Mutational analysis of a minibinder against a Fido domain protein

The target was a Fido domain-containing protein from Streptomycetaceae, with the sequence: MDEDDIGYLLGEAATVREHSLLQSALGRPRASVFGADAYPDVWTKAVALGESLSRNHPMTDRNKRTAFESMLLFLDYNQQPYTDPHPDAAVDFVLRLAQGGYAGQLPDAVADFRRMVGASE

The starting binder, 68 residues forming two helices joined by a loop, was: SEEEIRRIEEKLERVDEIQDFLEEVLKNGNPDEDQKALIKEFLKQIKKIRSVLKRRYNELKKEEEESQ

Computed backbone of the complex, before any changes:
């Protein structure tokens, strides 16, 4: 079991303390749906975030990675578990978002994102 | 431990990089109103996450100093 299996923010065994501190600092009664807005759920919001970041800024190799890490950190904040994807799959996914490959079909992008991070049901 | 401190430092660097990127997109990108709202709200969340990581870092540094 690799130390990075839990994800970007959470880490490995040290993450129990990090989880406790995060829950204490956030101490809010409930994370409402993040904005009663155009993006109805946490997965659609994560994909919308990634699309917003990749389409509104030139996509260098560094910016592609940072856009994807933003999506993962968003999942971490919203307490959605996931498995780190292979780096190549993450880059390919962000490139597709940036090129408008899912335009008007957010459910398809969500399905691919969930599959890539091990959250398919 | 030194390994835990190193991991928190790496997480802080990654969080700082993400925060800078979001701010750059808000300042120099062209997001629409829905995109702006999403990015701004997430930026608030990132600042809280950074605060948590910084607090943990300080705890670990203090523990390391006391064990010497």
């Amino acid at each position: 079991m690799d130390e990075d299996d839990i994800g970007y923010l959470l880490g490995e065994a040290a993450t129990v303390r990090e989880h406790s501190l995060l829950q204490s600092a956030l101490g809010r009664p409930r994370a409402s749906v993040f904005g009663a807005d155009a993006y109805p759920d946490v997965w659609t919001k994560a994909v919308a975030l990634g699309e917003s970041l990749s389409r509104n800024h030139p996509m260098t190799d560094r910016n592609k990675r940072t856009a994807f890490e933003s999506m993962l950190l968003f999942l971490d904040y919203n307490q959605q578990p996931y498995t780190d994807p292979h780096p190549d799959a993450a880059v390919d996914f962000v490139l597709r978002l940036a090129q408008g490959g899912y335009a008007g079909q957010l459910p398809d992008a969500v399905a691919d994102f969930r599959r890539m991070v091990g959250a398919s049901e | 431990s030194e390994e835990e401190i190193r991991r928190i430092e790496e997480k802080l660097e990654r969080v700082d990089e993400i925060q800078d990127f979001l701010e750059e997109v808000l300042k120099n990108g062209n997001p629409d109103e829905d995109q702006k709202a999403l990015i701004k709200e997430f930026l608030k969340q990132i600042k809280k996450i950074r605060s948590v990581l910084k607090r943990r870092y300080n705890e670990l540094k203090k523990e390391e100093e006391e064990s010497q």

Its site was a largely helical surface, with a hydrophobic patch formed by target L49, L53, L73, F74 and Y77, polar N56 and H57 to one side, and E18, L21, L22 and L26 to the other. All structures and binding outcomes described here were computed, and none was measured. Mutations refer to the binder, and each design was made from, and compared with, the best design so far.

Design 1. F42M/I46Y altered the second helix, where F42 lay against target L49, S70, L73 and F74, and I46 against L73. With these mutations in place, the binder was predicted to bind more loosely, and they were dropped. The complex could not be modelled reliably. Losing the ring at 42 or crowding position 46 may have spoiled the fit to the hydrophobic patch.

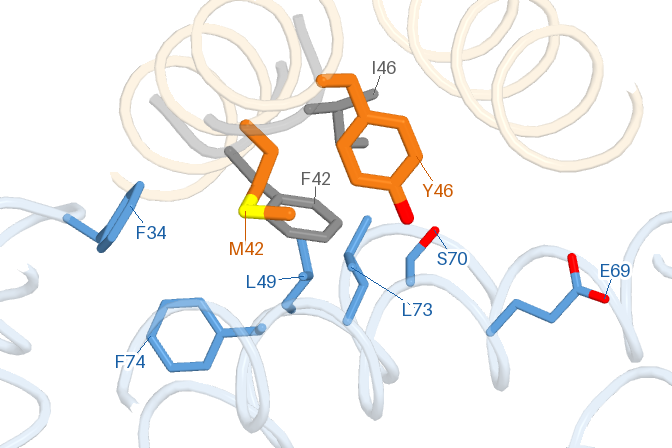
F42M/I46Y near target L49, S70, L73 and F74, with old side chains gray, new ones orange and target residues blue. Dashes in these pictures mark polar contacts in a single prediction; the text counts only contacts that most of the models share.

Design 2. R7Y/R56Y replaced R7, which grazed target E12, and R56, which lay against target L21 and the like-charged R17. When the pair was modelled, the stability of the complex was essentially unaffected, and the starting design stood. Binder Y7 found no lasting partner, Y56 only brushed target A14, and K11 lost its salt bridge to target E18. Any relief of repulsion may have been offset by lost contacts.

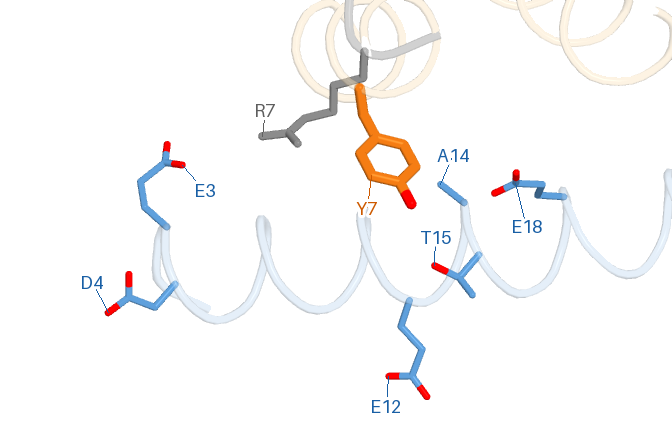
R7Y with target E12, A14, T15 and E18.

Design 3. I18M/I39Y changed an isoleucine on each helix: I18 rested on target E69, S70 and L73, and I39 on L53. Next to the starting design, this variant was predicted to bind far worse and was discarded. No dependable binding arrangement emerged to explain the loss, although a longer or bulkier side chain may not have fitted at one of these positions.

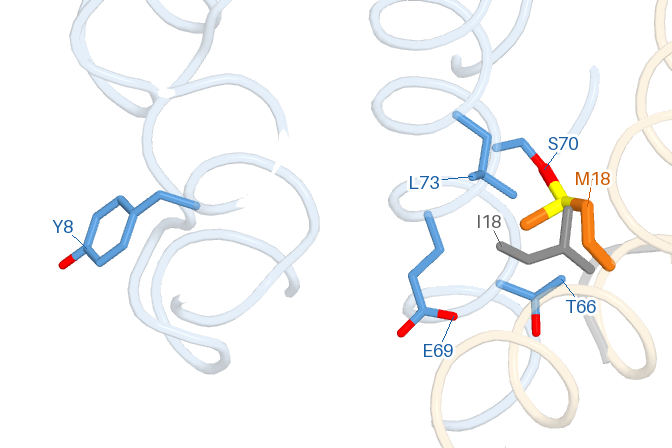
I18M with target T66, E69, S70 and L73.

Design 4. E41P/R55A removed second-helix side chains that touched target F34 and L21, respectively. Predicted affinity remained level, and neither mutation was kept. Binder P41 skimmed target V33, and A55 had no persistent contact. Binder L38 left target F34 and L49, while R7 gained a salt bridge to target D5. Since proline usually strains a helix, such gains may have masked a cost.

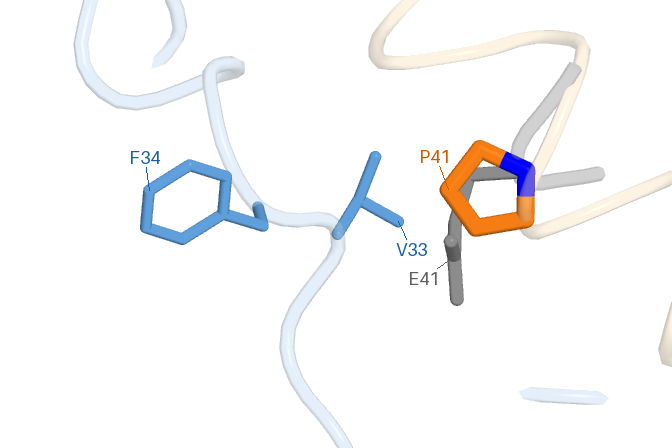
E41P beside target V33 and F34.

Design 5. I8R/V15F changed the first helix, where I8 met target E18 and V15 only just reached L73. Computed binding came out about equal to that of the starting design, which was retained. Binder R8 formed a salt bridge with target E18, and F15 settled on L73, but binder K11 and I49 lost those same partners. The new contacts apparently replaced old ones without adding much.

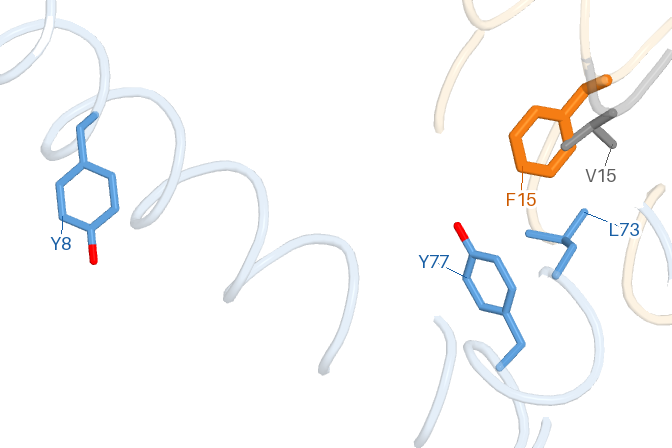
V15F with target Y8, L73 and Y77.

Design 6. R7Q/L38Y replaced R7, at the fringe near target E12, and L38, which nestled among target F34, Y39, K45, A48 and L49. Afterwards the binder was expected to hold on about as tightly as before, so the pair was set aside. Binder Q7 made no regular contact. The binder shifted, and Y38 kept most of the leucine's neighbours while hydrogen bonding to the target K45 backbone, suggesting that a ring could be accommodated there.

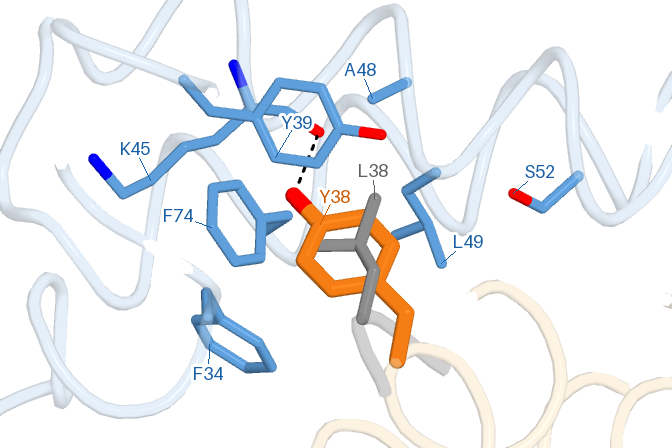
L38Y among target F34, Y39, K45, A48 and L49.

Design 7. E24D/K48E altered E24, which leaned on target H57 near the end of the first helix, and K48, which leaned on target L26 from the second. With both adopted, the binder was predicted to bind more tightly, and this became the best design so far. Binder D24 hydrogen bonded to target H57, and E48 to Y77, while binder Q45 gained contact with target F74. Well-placed carboxylates probably turned simple contacts into specific polar ones, though their contributions could not be separated.

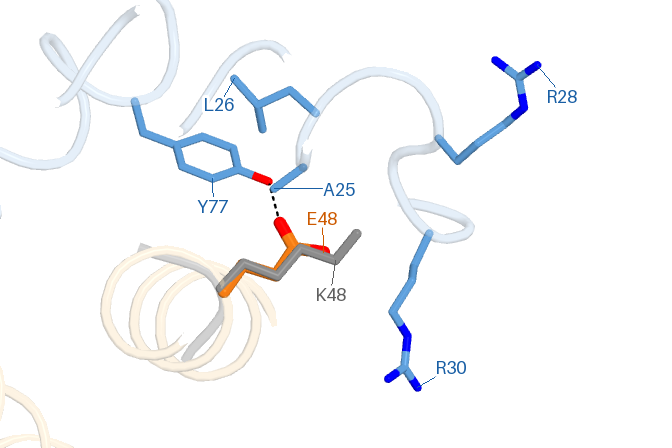
K48E with target L26, R28, R30 and Y77.

Design 8. L38F/K44A changed L38, now against target F34, Y39, A48 and L49, and K44, which had no lasting partner. In the model the complex was about as stable as before, and the mutations were not kept. The binder moved, placing F38 against target K45, L49 and F74, while A44 stayed uninvolved. The ring seemed to exchange one set of neighbours for a comparable one.

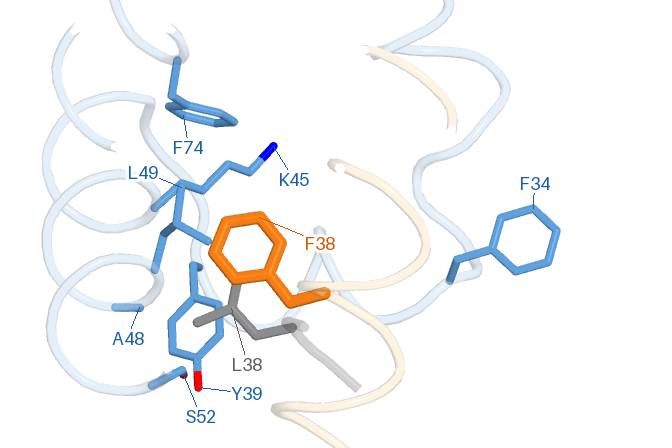
L38F among target F34, Y39, K45, L49 and F74.

Design 9. L38A/E41D shortened the same leucine along with E41, which touched target F34. Next to the best design so far, the variant was predicted to bind worse and was dropped. Neither new side chain maintained contact, and the binder shifted. Because position 41 had tolerated proline in design 4, lost hydrophobic bulk at 38 was the likelier cause.

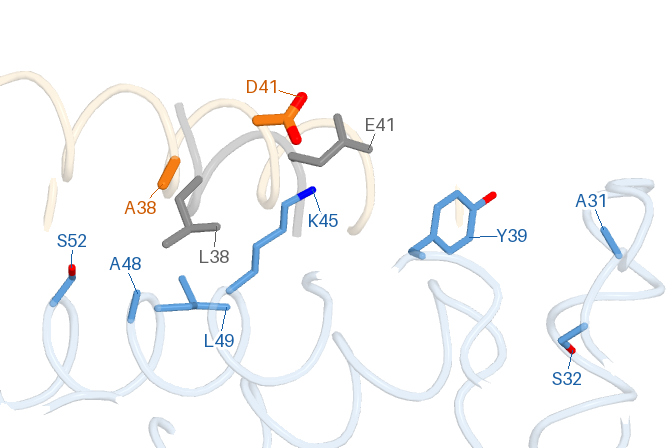
L38A/E41D near target Y39, K45, A48 and L49.

Design 10. F42L/I49V reduced F42, seated on target L49, S70, L73 and F74, and I49, which touched target L22, L73 and Y77. Predicted affinity fell, so design 7 remained the best so far. In a shifted complex, binder L42 exchanged target L49 for Y77, V49 lay on target L26 and Y77, and binder E48 lost its hydrogen bond. The smaller side chains probably filled the patch less well.

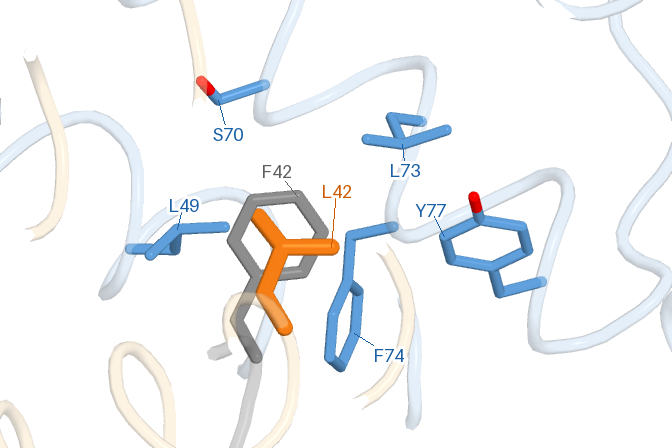
F42L with target L49, S70, L73, F74 and Y77.

Design 11. F42L/I49A revisited these two residues on the hydrophobic patch, now with alanine at 49. Computed binding came out weaker than for the best design so far, and the pair was discarded. The binder again moved, L42 again missed target L49, and A49 scarcely reached target Y77. The shared F42L was a plausible cause, but both designs also shortened residue 49, leaving the question open.

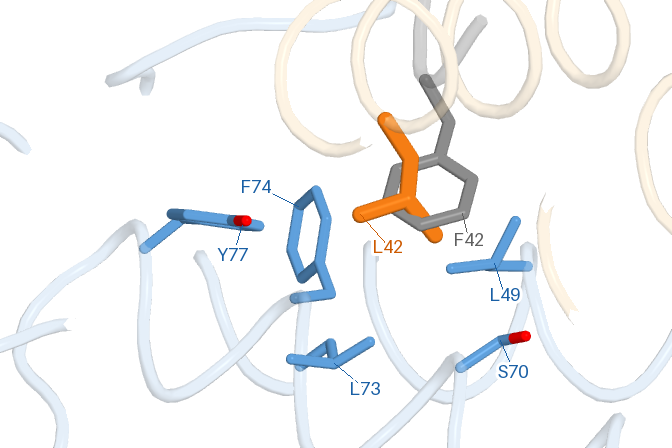
F42L, from the F42L/I49A design, with target L49, S70, L73, F74 and Y77.

Design 12. Q35Y/A37V replaced Q35, which rested on target S52 and hydrogen bonded to N56, and A37, which had no regular partner. The binder was then expected to hold on far more loosely, and neither mutation was kept. Binder Y35 stayed on target S52 but bonded to E51 instead of N56, and V37 remained out of contact. The binder shifted, with F42 losing target L73, so the bulky tyrosine may have disturbed packing well beyond its own position.

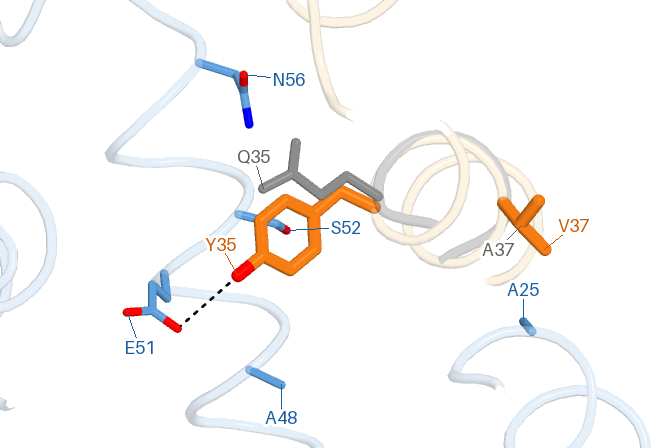
Q35Y/A37V near target E51, S52 and N56, with the old binder superposed on the new pose.

Design 13. I18V/V52A trimmed I18, by now only grazing target T66, S70 and L73, and V52, which touched target L21, L22 and A25. With these mutations, the binder was predicted to bind much as before, and design 7 stood. Binder V18 sat against target E69, S70 and L73, and A52 against A25 and L26, but binder L38 and E41 lost target F34. Gains and losses may have cancelled.

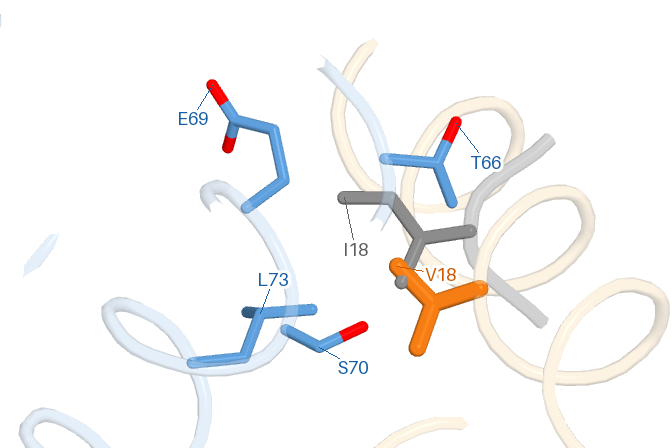
I18V with target T66, E69, S70 and L73.

Design 14. I18V/I49M paired the same trimming of the loosely engaged I18 with replacement of I49, the neighbour of target L22, L73 and Y77. When this was modelled, the complex was stabilized, making it the best design so far. Binder V18 again met target E69, S70 and L73, M49 retained only Y77, and binder K11 gained a salt bridge to target D76. Comparison with design 13 pointed tentatively to the flexible methionine, although its own contacts did not explain the gain.

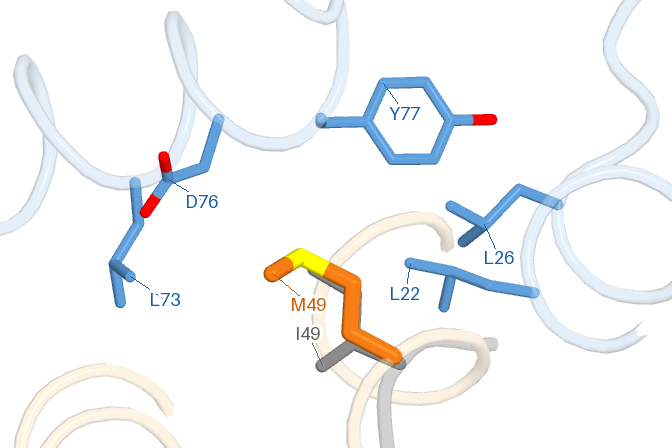
I49M with target L22, L26, L73, D76 and Y77.

Design 15. R7F/V52A changed R7, which now had no lasting contact, and V52, which lay on target L22 and A25. Next to design 14, the variant was predicted to bind better, and it was carried forward. Binder F7 packed against target E18, L21 and L22, A52 met L26, and binder E4 and K11 joined in on target L21 and L22, respectively. Covering these leucines probably helped. Tyrosine at 7 had found no such seat in design 2, so the benefit may have depended on the other mutations present.

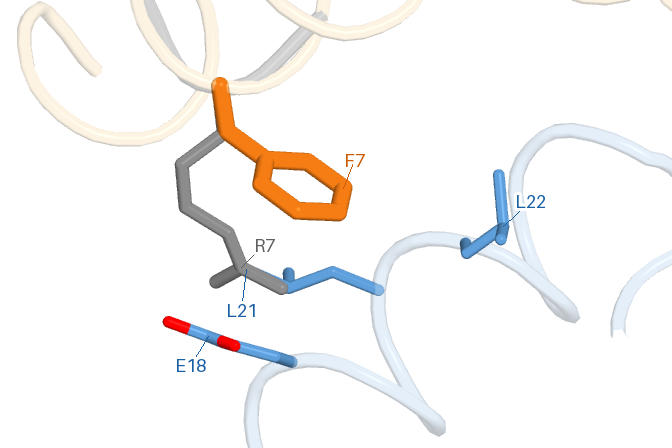
R7F with target E18, L21 and L22, the old binder superposed on the new pose.

Design 16. Q35E/L38F altered Q35, the partner of target S52 and N56, and L38, which touched target Y39, K45, A48 and L49. Predicted affinity was essentially unchanged, and design 15 stayed the best so far. Binder E35 hydrogen bonded to target S52 and N56 and formed a salt bridge with target R55, while F38 met K45, L49 and F74. Binder E41 lost its salt bridge to target K45, perhaps offsetting the new polar contacts.

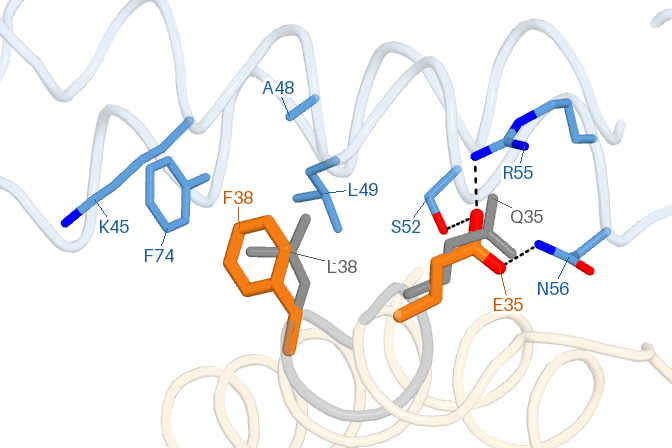
Q35E/L38F with target K45, L49, S52, R55, N56 and F74.

Design 17. Q35E/I46V combined the same change beside target S52 and N56 with shortening of I46, which lay on target L73. Computed binding came out about equal to that of the best design so far, and the pair was not kept. Binder E35 preserved the glutamine's contacts and V46 still reached target L73, consistent with both being conservative substitutions.

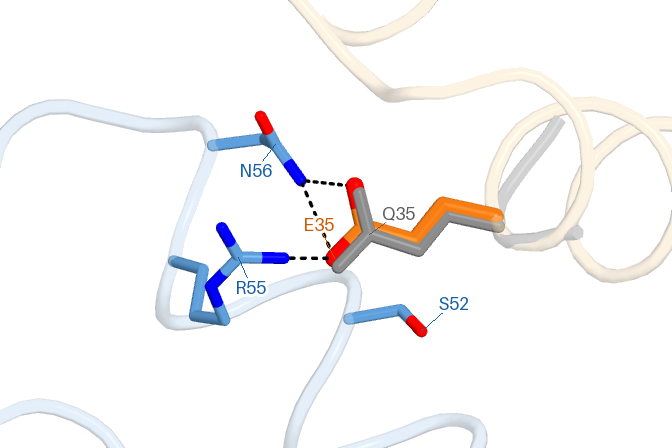
Q35E with target S52, R55 and N56.

The best design overall was design 15, which carried R7F/I18V/E24D/K48E/I49M/V52A. It had a confidently modelled interface and was predicted to bind far better than the starting design. Its sequence was: SEEEIRFIEEKLERVDEVQDFLEDVLKNGNPDEDQKALIKEFLKQIKEMRSALKRRYNELKKEEEESQ

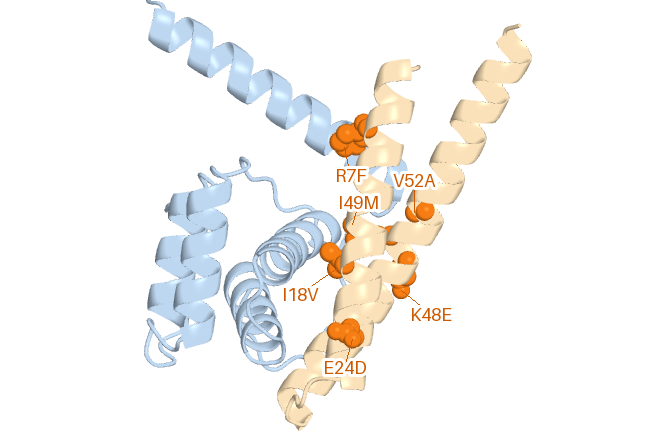
The final complex, with the target pale blue, the binder pale orange and side chains that differ from the start as orange spheres.

Taken together, the predictions favored a hydrophobic core with well-placed polar groups around it, although mutations came in pairs and individual assignments remained inferences. Binder F42 covered target L49, S70, L73 and F74, supported by compact aliphatic residues: valine at 18, isoleucine at 39, and isoleucine or valine at 46. Binder F21, L22 and V25 covered target L53 but were never varied. Position 38 suited leucine or an aromatic ring. Towards target L21, L22, L26 and Y77, the favored combination was phenylalanine at 7, methionine at 49 and alanine at 52. The polar positions suited glutamine or glutamate at 35 for target N56, aspartate at 24 for H57, and glutamate at 48 for Y77. The predictions argued against designs with tyrosine at 35, 39 or 46, methionine at 18 or 42, alanine at 38, or smaller residues at both 42 and 49, and a new salt bridge was no assurance of a gain.